# Side-chain changes in an antibody Fv directed at a DUF4387 domain-containing protein

The target is a DUF4387 domain-containing protein from Pseudomonadota: MTKLADITHKIRSKNAGPFWITIDIFCADEAEFERALIAADSGRVAHALGISISDLKRYNLPDIRVVKFSFPRPTIQGTRFDRDMHGASFANLIAELEVTP

The starting Fv, with VH and VL each numbered sequentially, is: VH: QVQLVQSGAEVKKPGSSVKVSCKASGGTFDHLIISWVRQAPGQGLEYLGYIFLELDVERYNQKFKGRVTITADKSTSTAYMELSSLRSEDTAVYYCARNSEDGVDATFFPYWGQGTMVTVSS VL: DVVMTQSPLSLPVTLGQPASISCRSSQSFKRSYGLSFFYWFQQRPGQSPRRLIYKASDRDSGVPDRFSGSGSGTDFTLKISRVEAEDVGVYYCMQALYSPATFGQGTKLEIK

Structure prediction before any mutation:
């Protein structure tokens, strides 16, 4: 199965302070960017992350070929219930999105 | 409450530089795409470029490459646009604008500063 | 650079009547996602620009429903179903798909 990660240059997630997560999809060229825009549909991304689409911010930057998502962290960083203190696991959730050939 | 407050009007001589500030309030400064647009008297809008701290990126309209520099100071939540080698045709109102933090498709220019008049004259 | 050409450049309208502003792009927004990078702005006299429409057809928060945007390819339209006195100003289309972002030359809407 082709995954979003297989058709893009890099997918990175991180904490943006204690209250936000950001996910960046870096594309090497325009063809990858076009495929990423389609494959990383905001509804599919929100579903994969387990959040409401209304909490998901999306930035499409064609001049640098980046699709970026930002959303409120479901569990505040640093609490004893936070299983991903660095926010890195969120990139993995969308990296696994299946891409239609 | 989203606000962009710009520095005051400036009168400059040809060949000099001007640096316009844009202080942002409301929201997280790193999440902002701060763009710059100018408008010569009686003319339309012309895009200059942007800065986006979250990605550590600045991009410029190639027309102004070498003359325009866009920077930001996170500690003061302030973006700057500096235009060098000023000419009379650079006389314009300079606006900063930012993205929205509301929902999906938080994209270009929903919020604008009040504008800064820059007059270049001998 | 992509040239955005607006028509008309001057638009006198009677209060309560519809108005229509066209914007033509020198490059096609061939790809369906390209509409996400097309916008309409309003600039009232003495004020900063205000975004009205994003994604070619979506109204910003607080924009009255009498404003609507449509179009694809190279041809885009902003319509005002019933012009009100507060609608006086200059309207700009803008594209941000192709670098650099570019604006149309503006359409000045006036009340007859």
């Amino acid at each position: 199965m082709t995954k979003l990660a297989d058709i893009t240059h890099k997918i990175r997630s991180k904490n943006a302070g204690p209250f936000w997560i950001t996910i960046d999809i870096f594309c090497a060229d325009e063809a990858e960017f076009e495929r990423a825009l389609i494959a990383a549909d905001s509804g599919r991304v929100a579903h994969a992350l387990g959040i409401s689409i209304s909490d998901l911010k999306r930035y499409n930057l064609p001049d640098i070929r980046v699709v970026k998502f930002s959303f409120p962290r479901p569990t505040i960083q640093g609490t004893r219930f936070d299983r991903d203190m660095h926010g890195a696991s969120f990139a993995n959730l969308i990296a696994e999105l299946e891409v239609t050939p | 409450q989203v606000q962009l407050v710009q520095s005051g009007a400036e009168v400059k001589k040809p060949g000099s530089s001007v640096k316009v500030s844009c202080k942002a309030s409301g929201g997280t400064f790193d999440h902002l795409i701060i763009s710059w647009v100018r408008q010569a008297p009686g003319q339309g809008l012309e895009y200059l470029g942007y800065i986006f701290l979250e990605l550590d990126v600045e991009r410029y309209n190639q027309k102004f490459k070498g003359r325009v520099t866009i920077t930001a100071d996170k500690s003061t939540s302030t973006a700057y646009m500096e235009l060098s080698s000023l000419r009379s045709e650079d006389t314009a109102v300079y606006y900063c604008a930012r993205n929205s933090e509301d929902g999906v498709d938080a994209t270009f220019f929903p919020y604008w500063g009040q504008g800064t008049m820059v007059t270049v004259s001998s | 650079d992509v040239v955005m050409t607006q028509s008309p450049l001057s638009l006198p309208v009677t209060l309560g009547q519809p108005a229509s502003i066209s914007c033509r792009s020198s490059q096609s927004f061939k790809r369906s996602y390209g509409l996400s990078f097309f916008y309409w702005f309003q600039q009232r006299p003495g004020q900063s620009p205000r975004r009205l429409i994003y994604k070619a057809s979506d109204r910003d928060s607080g924009v009255p429903d009498r404003f609507s945007g449509s179009g694809s390819g190279t041809d885009f339209t902003l319509k005002i179903s019933r012009v009100e006195a507060e609608d006086v100003g200059v309207y700009y289309c803008m594209q941000a798909l192709y670098s650099p972002a570019t604006f149309g030359q503006g359409t000045k809407l006036e009340i007859k």

All structures and effects on binding described here are computed by a structure prediction model, and none is measured in the laboratory.

## VH F52L and VL Y33R

The first variant replaces two aromatic residues. VH F52, which rests against target L61 and K68, becomes leucine, and VL Y33, which hydrogen-bonds to target E34 and contacts L37, becomes arginine. The pair is computed to be unfavorable, so the starting design remains the running best. The Fv can no longer be placed reliably on the target, and the cost cannot be assigned to either change.

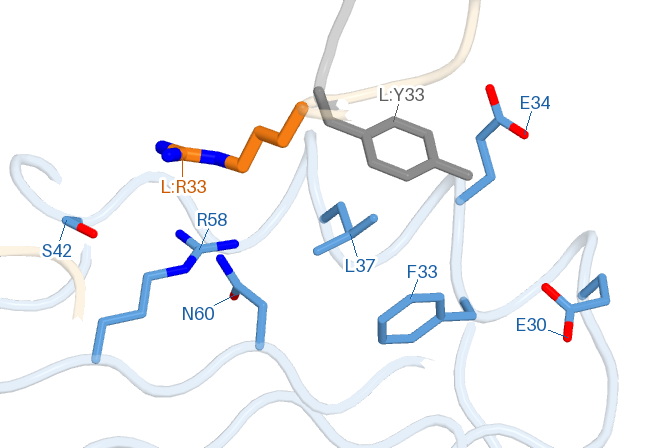
VL Y33R near target E34 and L37, with the old side chain in gray, the new one in orange and target residues in blue. The close-ups each come from a single predicted structure, whose polar contacts are dashed; the text goes by what most predictions agree on, which may be fewer bonds.

## VH R59F and VL Y33L

Phenylalanine replaces VH R59, which lies against target I64, while leucine replaces VL Y33 beside target E34 and L37. This variant is predicted to bind far more weakly than the starting design. Its binding geometry is too uncertain to interpret. Leucine cannot supply the tyrosine's hydrogen bond, but removing a positive charge near target D63 may also matter.

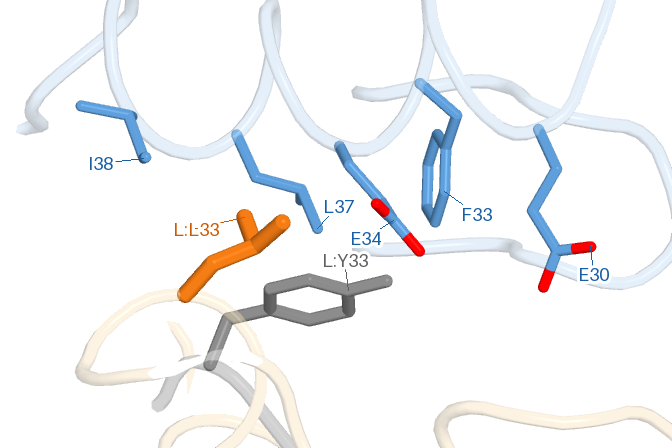
VL Y33L with target F33, E34, L37 and I38.

## VH T28I and VH H31F

VH T28, which only grazes target W20, becomes isoleucine. VH H31, which contacts W20 and makes a backbone hydrogen bond with target Y59, becomes phenylalanine. The predicted effect is positive, and both changes enter the running best.

VH I28 now sits against W20, and VH F31 covers target A16, W20 and T22. Elsewhere, VH R59 gains a salt bridge with target D63, while hydrogen bonds to target T22, R58 and Y59 are lost. Better burial of the surface around W20 probably outweighs these losses, although the share of each change is unknown.

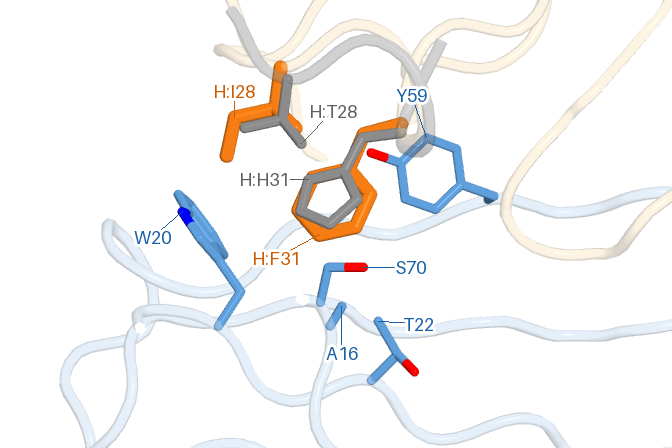
VH T28I and VH H31F with target A16, W20, T22 and Y59.

## VH F31W

The phenyl ring of VH F31, spanning target A16, W20 and T22, is enlarged to an indole. The change is expected to reduce affinity. Tryptophan keeps A16 and W20 but loses T22, and the salt bridge from VH R59 to target D63 also disappears. The larger ring may fit this patch less closely and shift neighboring loops.

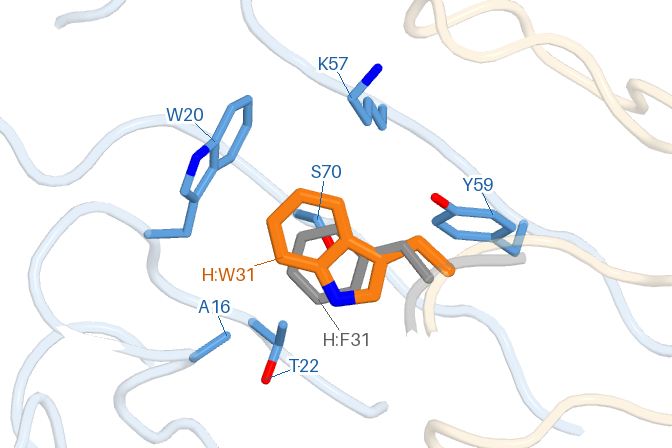
VH F31W beside target A16, W20 and T22.

## VH D102Y and VL F37M

Tyrosine replaces VH D102, in marginal contact with target K57, and methionine replaces VL F37, which touches target F33, L37, N60 and P62. The result is expected to be a weaker binder than the running best. The tyrosine finds no lasting partner, and the methionine retains only N60 and P62. Reduced coverage of the hydrophobic helix residues is a plausible cause, though the pairing prevents a firm attribution.

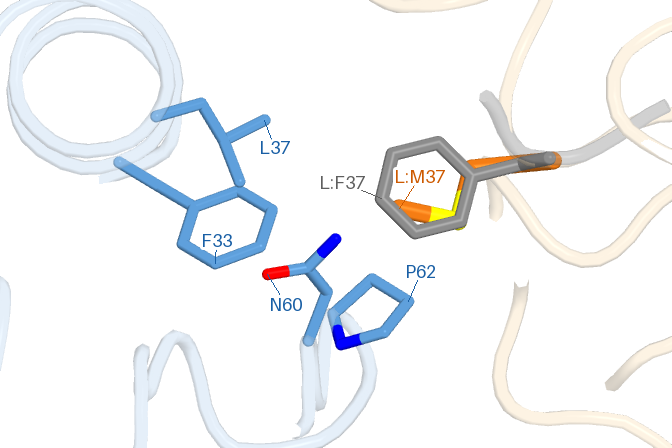
VL F37M with target F33, L37, N60 and P62.

## VH F52V

VH F52, which in the running best lies across target Y59, L61 and K68, is shortened to valine. The predicted effect is strongly negative. Valine reaches only L61, and new contacts from VH N99 to target Y59 and from VH D105 to target R58 do not compensate. A small branched side chain apparently cannot span these strand residues as the ring does.

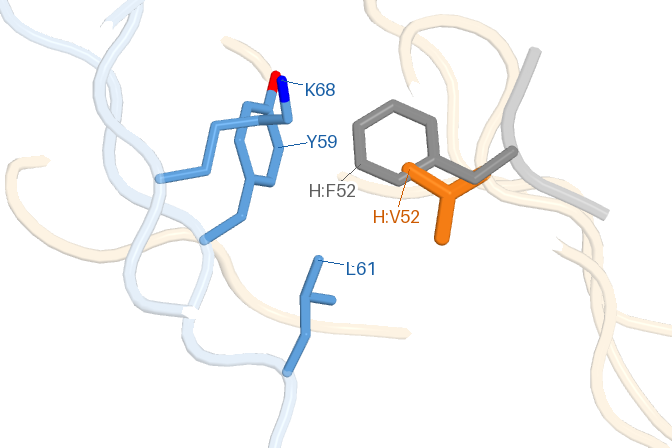
VH F52V with target Y59, L61 and K68.

## VH D102E and VL R31N

VH D102, at the edge of target K57, is lengthened to glutamate, and VL R31, salt-bridged to target E34, becomes asparagine. Predicted binding is essentially unchanged, and the running best is retained. The glutamate still only brushes K57, while the asparagine gives up the salt bridge and touches target I38. That bridge therefore seems dispensable in this setting.

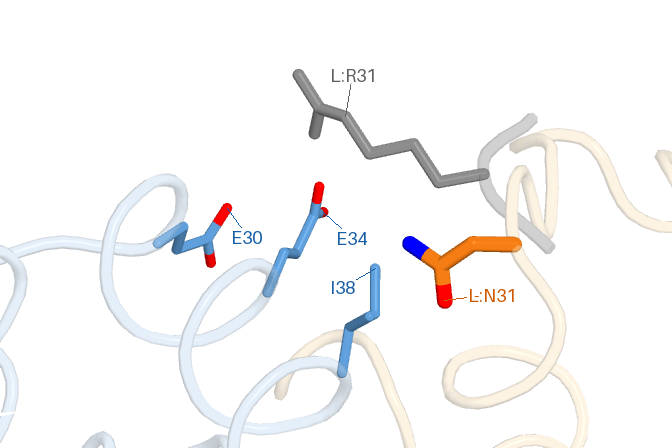
VL R31N near target E30, E34 and I38.

## VH F31V and VH E101Q

Valine takes the place of VH F31 on target A16, W20 and T22, and glutamine replaces VH E101, which has a backbone hydrogen bond with target K57. The combination is computed to be unfavorable. Glutamine preserves that bond, whereas valine makes a backbone hydrogen bond with target Y59 but leaves the W20 patch. The lost ring packing is the likelier cause, although removing a negative charge near K57 could contribute.

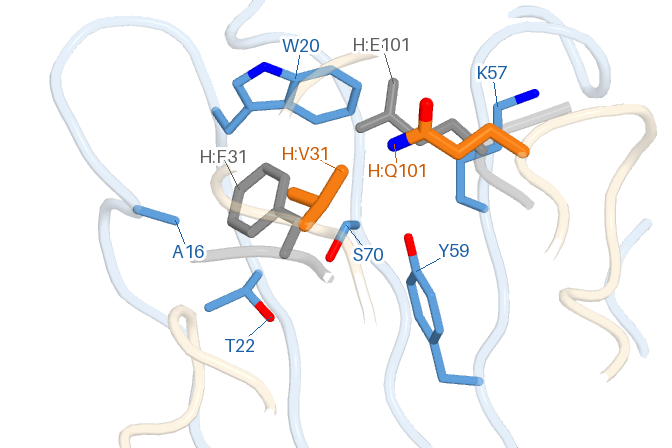
VH F31V and VH E101Q with target A16, W20, T22, K57 and Y59.

## VH F52L

Leucine now replaces VH F52 as a single change, removing the ring that contacts target Y59, L61 and K68. The variant is predicted to bind more weakly. Leucine makes only glancing contact with L61, and VH E54 no longer packs against K68. Taken with the larger penalty for valine, this suggests that the position needs reach and a flat face as well as hydrophobicity.

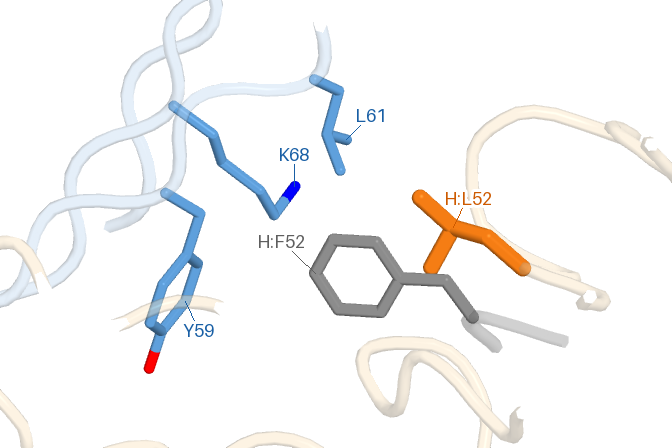
VH F52L beside target Y59, L61 and K68.

## VH F31H and VL Y33L

VH F31, on target A16, W20 and T22, returns to histidine. VL Y33, which hydrogen-bonds to target E34 and lies along E34, L37 and I38, becomes leucine. Together the changes are expected to reduce affinity. Histidine keeps W20 and recovers the backbone bond with target Y59 but loses A16 and T22, while leucine holds L37 and I38 without engaging E34. Either loss could account for the result.

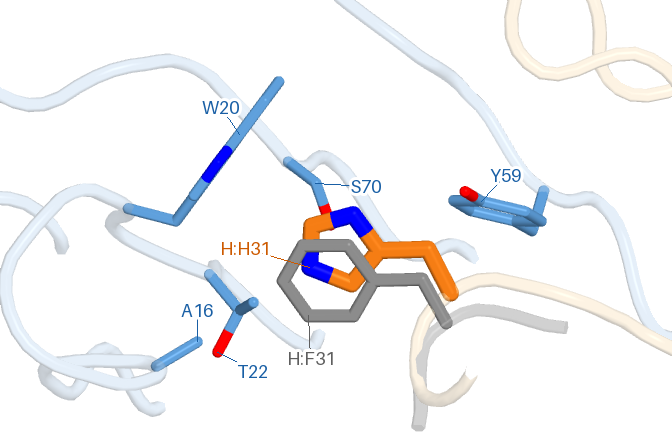
VH F31H with target A16, W20, T22 and Y59.

## VH D102L

VH D102, which scarcely reaches target K57, is exchanged for leucine. The computed effect is neutral, and the change is not carried forward. Leucine skims target L56, K57 and R58 without settling against them. As with glutamate at this position, the side chain appears too peripheral to contribute much.

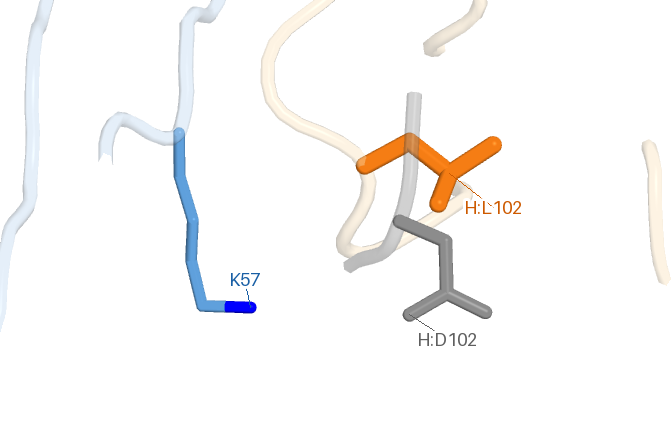
VH D102L next to target K57.

## VL R31D and VL F37L

Aspartate reverses the charge of VL R31, the salt-bridge partner of target E34, and leucine replaces VL F37 against target F33, L37, N60 and P62. This variant is expected to be a much weaker binder, and no dependable complex emerges. Since asparagine is tolerated at VL 31, repulsion from target E30 and E34 is a more plausible explanation than the missing bridge alone. Loss of the VL F37 ring may matter as much.

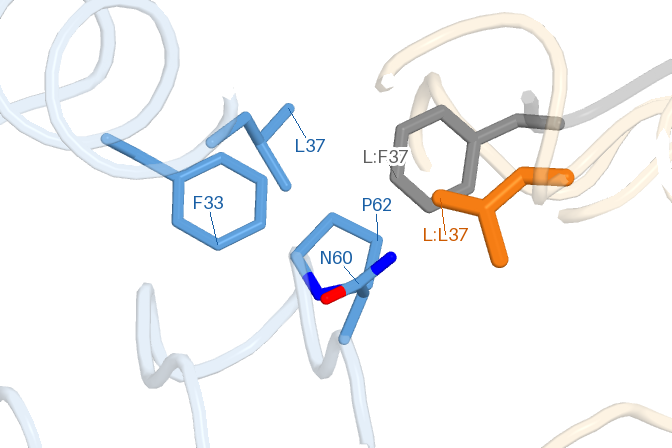
VL F37L with target F33, L37, N60 and P62.

## VL L97Y

VL L97, in light contact with target P62, becomes tyrosine. Predicted affinity stays about the same, so the running best keeps leucine. The tyrosine packs against target F33 and P62 and hydrogen-bonds to E34, but VL R31 loses its packing on E34. The new interactions may simply trade against existing ones, which shows why added contacts need not improve a design.

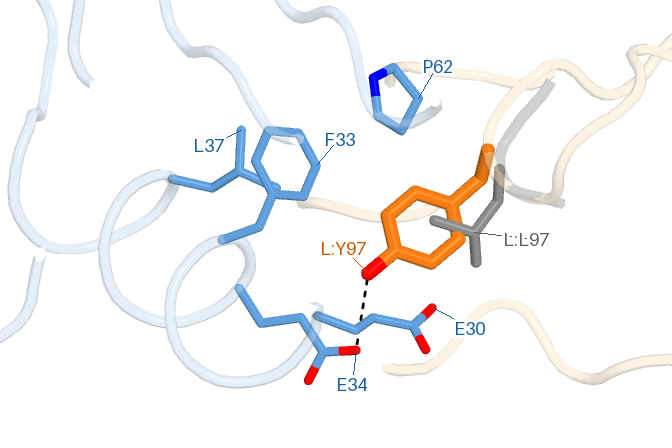
VL L97Y near target F33, E34 and P62.

## VH E54H and VH D102W

Histidine replaces VH E54, which forms salt bridges with target K14 and K68, touches T22 and lies near the like-charged D24. Tryptophan replaces VH D102 on the fringe of target K57. The predicted effect is negative. Histidine hydrogen-bonds to T22 and K68, and tryptophan rests on target W20 and K57, but the salt bridges are gone. Because VH 102 tolerates other substitutions, the lost charge at VH 54 is the more likely cause.

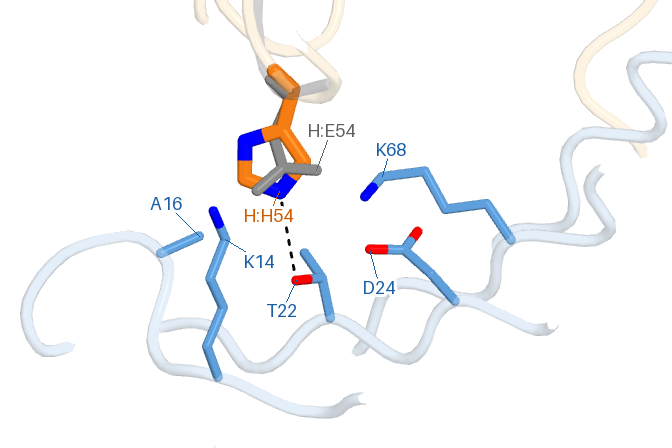
VH E54H with target K14, T22, D24 and K68.

## VH F108E

VH F108, whose ring contacts target P62, becomes glutamate. The variant is predicted to bind more tightly and becomes the running best.

The glutamate itself has no persistent target contact. However, VH V104 and VH A106 now form main-chain hydrogen bonds with target R58, and V104 meets target I53, while some contacts lapse, including the bond from VH T107 to target N60. The benefit is probably indirect, with removal of the ring allowing CDR-H3 to align along the target strand.

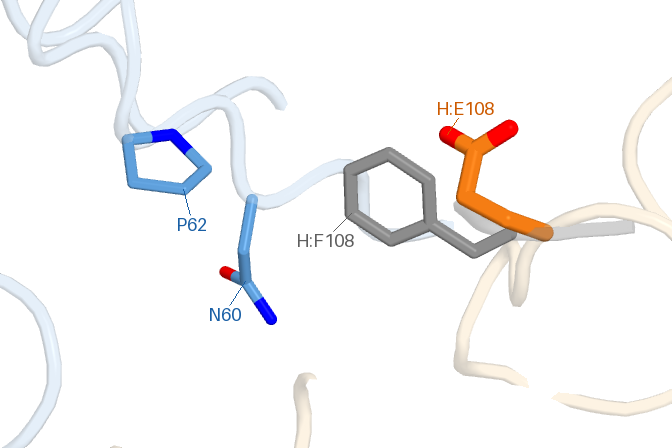
VH F108E near target N60 and P62.

## VH E54D and VH P110G

VH E54, paired with target K14 and K68 and touching T22, is shortened to aspartate. VH P110, which has no stable target contact, becomes glycine. The changes are expected to enhance affinity, and both join the running best.

Aspartate keeps the salt bridges and adds a backbone hydrogen bond with K14, although it remains close to target D24. The shorter acid may sit better between the lysines, or glycine may relax CDR-H3; this variant does not separate the two.

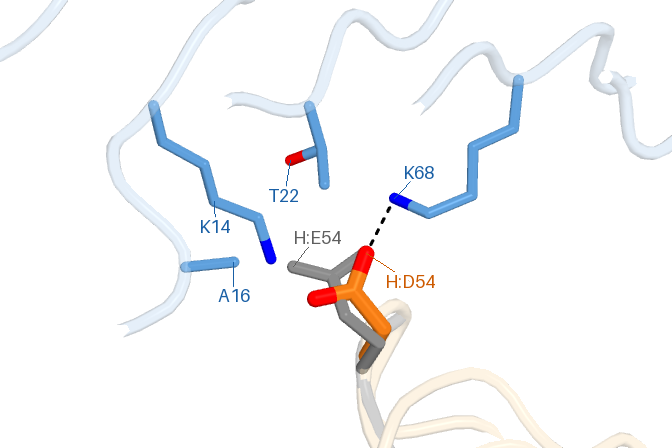
VH E54D with target K14, T22 and K68.

## VH D54Y

Tyrosine replaces VH D54, the carboxylate that bridges target K14 and K68. The change is computed to be highly unfavorable. The ring lies against target A16, T22 and K68, but the salt bridges and the backbone bond with K14 disappear. This single change supports the inference drawn from histidine, that neutral packing is a poor substitute for a negative charge beside these lysines.

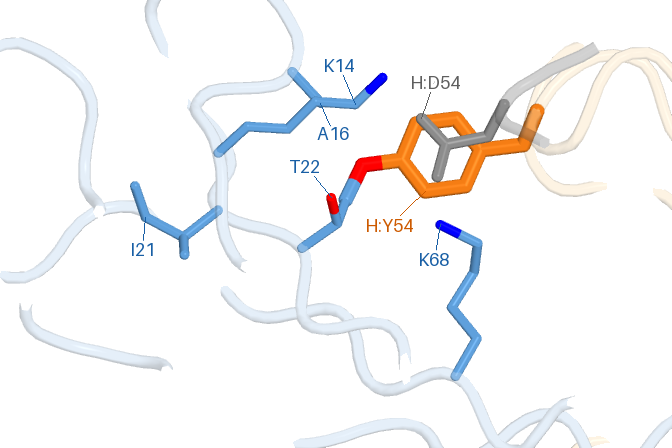
VH D54Y with target K14, A16, T22 and K68.

## VH F52G

Glycine removes the side chain of VH F52 from target Y59, L61 and K68. The variant is predicted to bind far more weakly than the running best. The position loses all steady contact, and a new salt bridge from VH D105 to target R58 does not make up the difference. As with valine and leucine, the likely cost is the surface left uncovered by the ring.

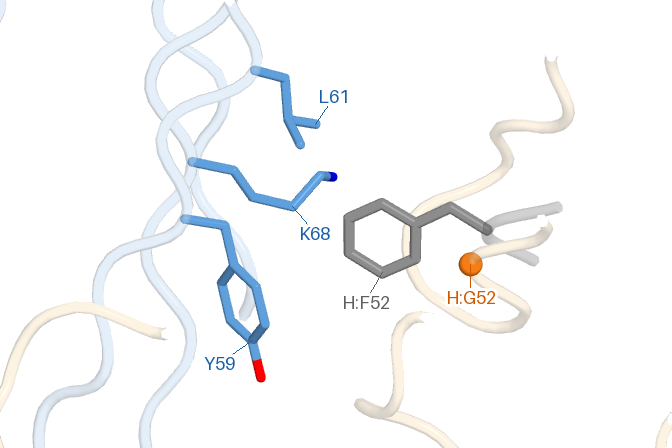
VH F52G with target Y59, L61 and K68.

## The final design and the preferences of the target

The best design overall carries VH T28I, H31F, E54D, F108E and P110G with an unchanged VL. Its interface is modelled with confidence, and it is expected to be a much stronger binder than the starting design.

Its sequence is: VH: QVQLVQSGAEVKKPGSSVKVSCKASGGIFDFLIISWVRQAPGQGLEYLGYIFLDLDVERYNQKFKGRVTITADKSTSTAYMELSSLRSEDTAVYYCARNSEDGVDATEFGYWGQGTMVTVSS VL: DVVMTQSPLSLPVTLGQPASISCRSSQSFKRSYGLSFFYWFQQRPGQSPRRLIYKASDRDSGVPDRFSGSGSGTDFTLKISRVEAEDVGVYYCMQALYSPATFGQGTKLEIK

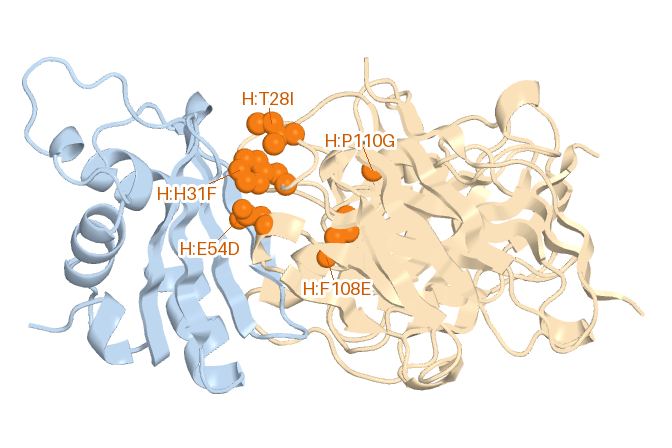
The final complex, with the target in pale blue, the Fv in pale orange and side chains that differ from the start as orange spheres.

The predictions most clearly favor phenylalanine at VH 52, across target Y59, L61 and K68, and an acidic residue at VH 54, between target K14 and K68. On the target's W20 patch they favor phenylalanine at VH 31, accompanied by isoleucine at VH 28. They also prefer glutamate to phenylalanine at VH 108, apparently because CDR-H3 can then pair with the backbone of target R58. Evidence from paired changes supports keeping VL Y33 against the target helix bearing E30, E34 and L37, and VL F37 against target N60 and P62.

The predictions disfavor smaller, nonaromatic residues at VH 52, tryptophan at VH 31 and loss of the charge at VH 54. With less certainty, they also disfavor valine or histidine at VH 31 and an acid at VL 31, facing the target's glutamates. The substitutions examined at VH 102 and VL 97 bring no computed gain, even where they add contacts.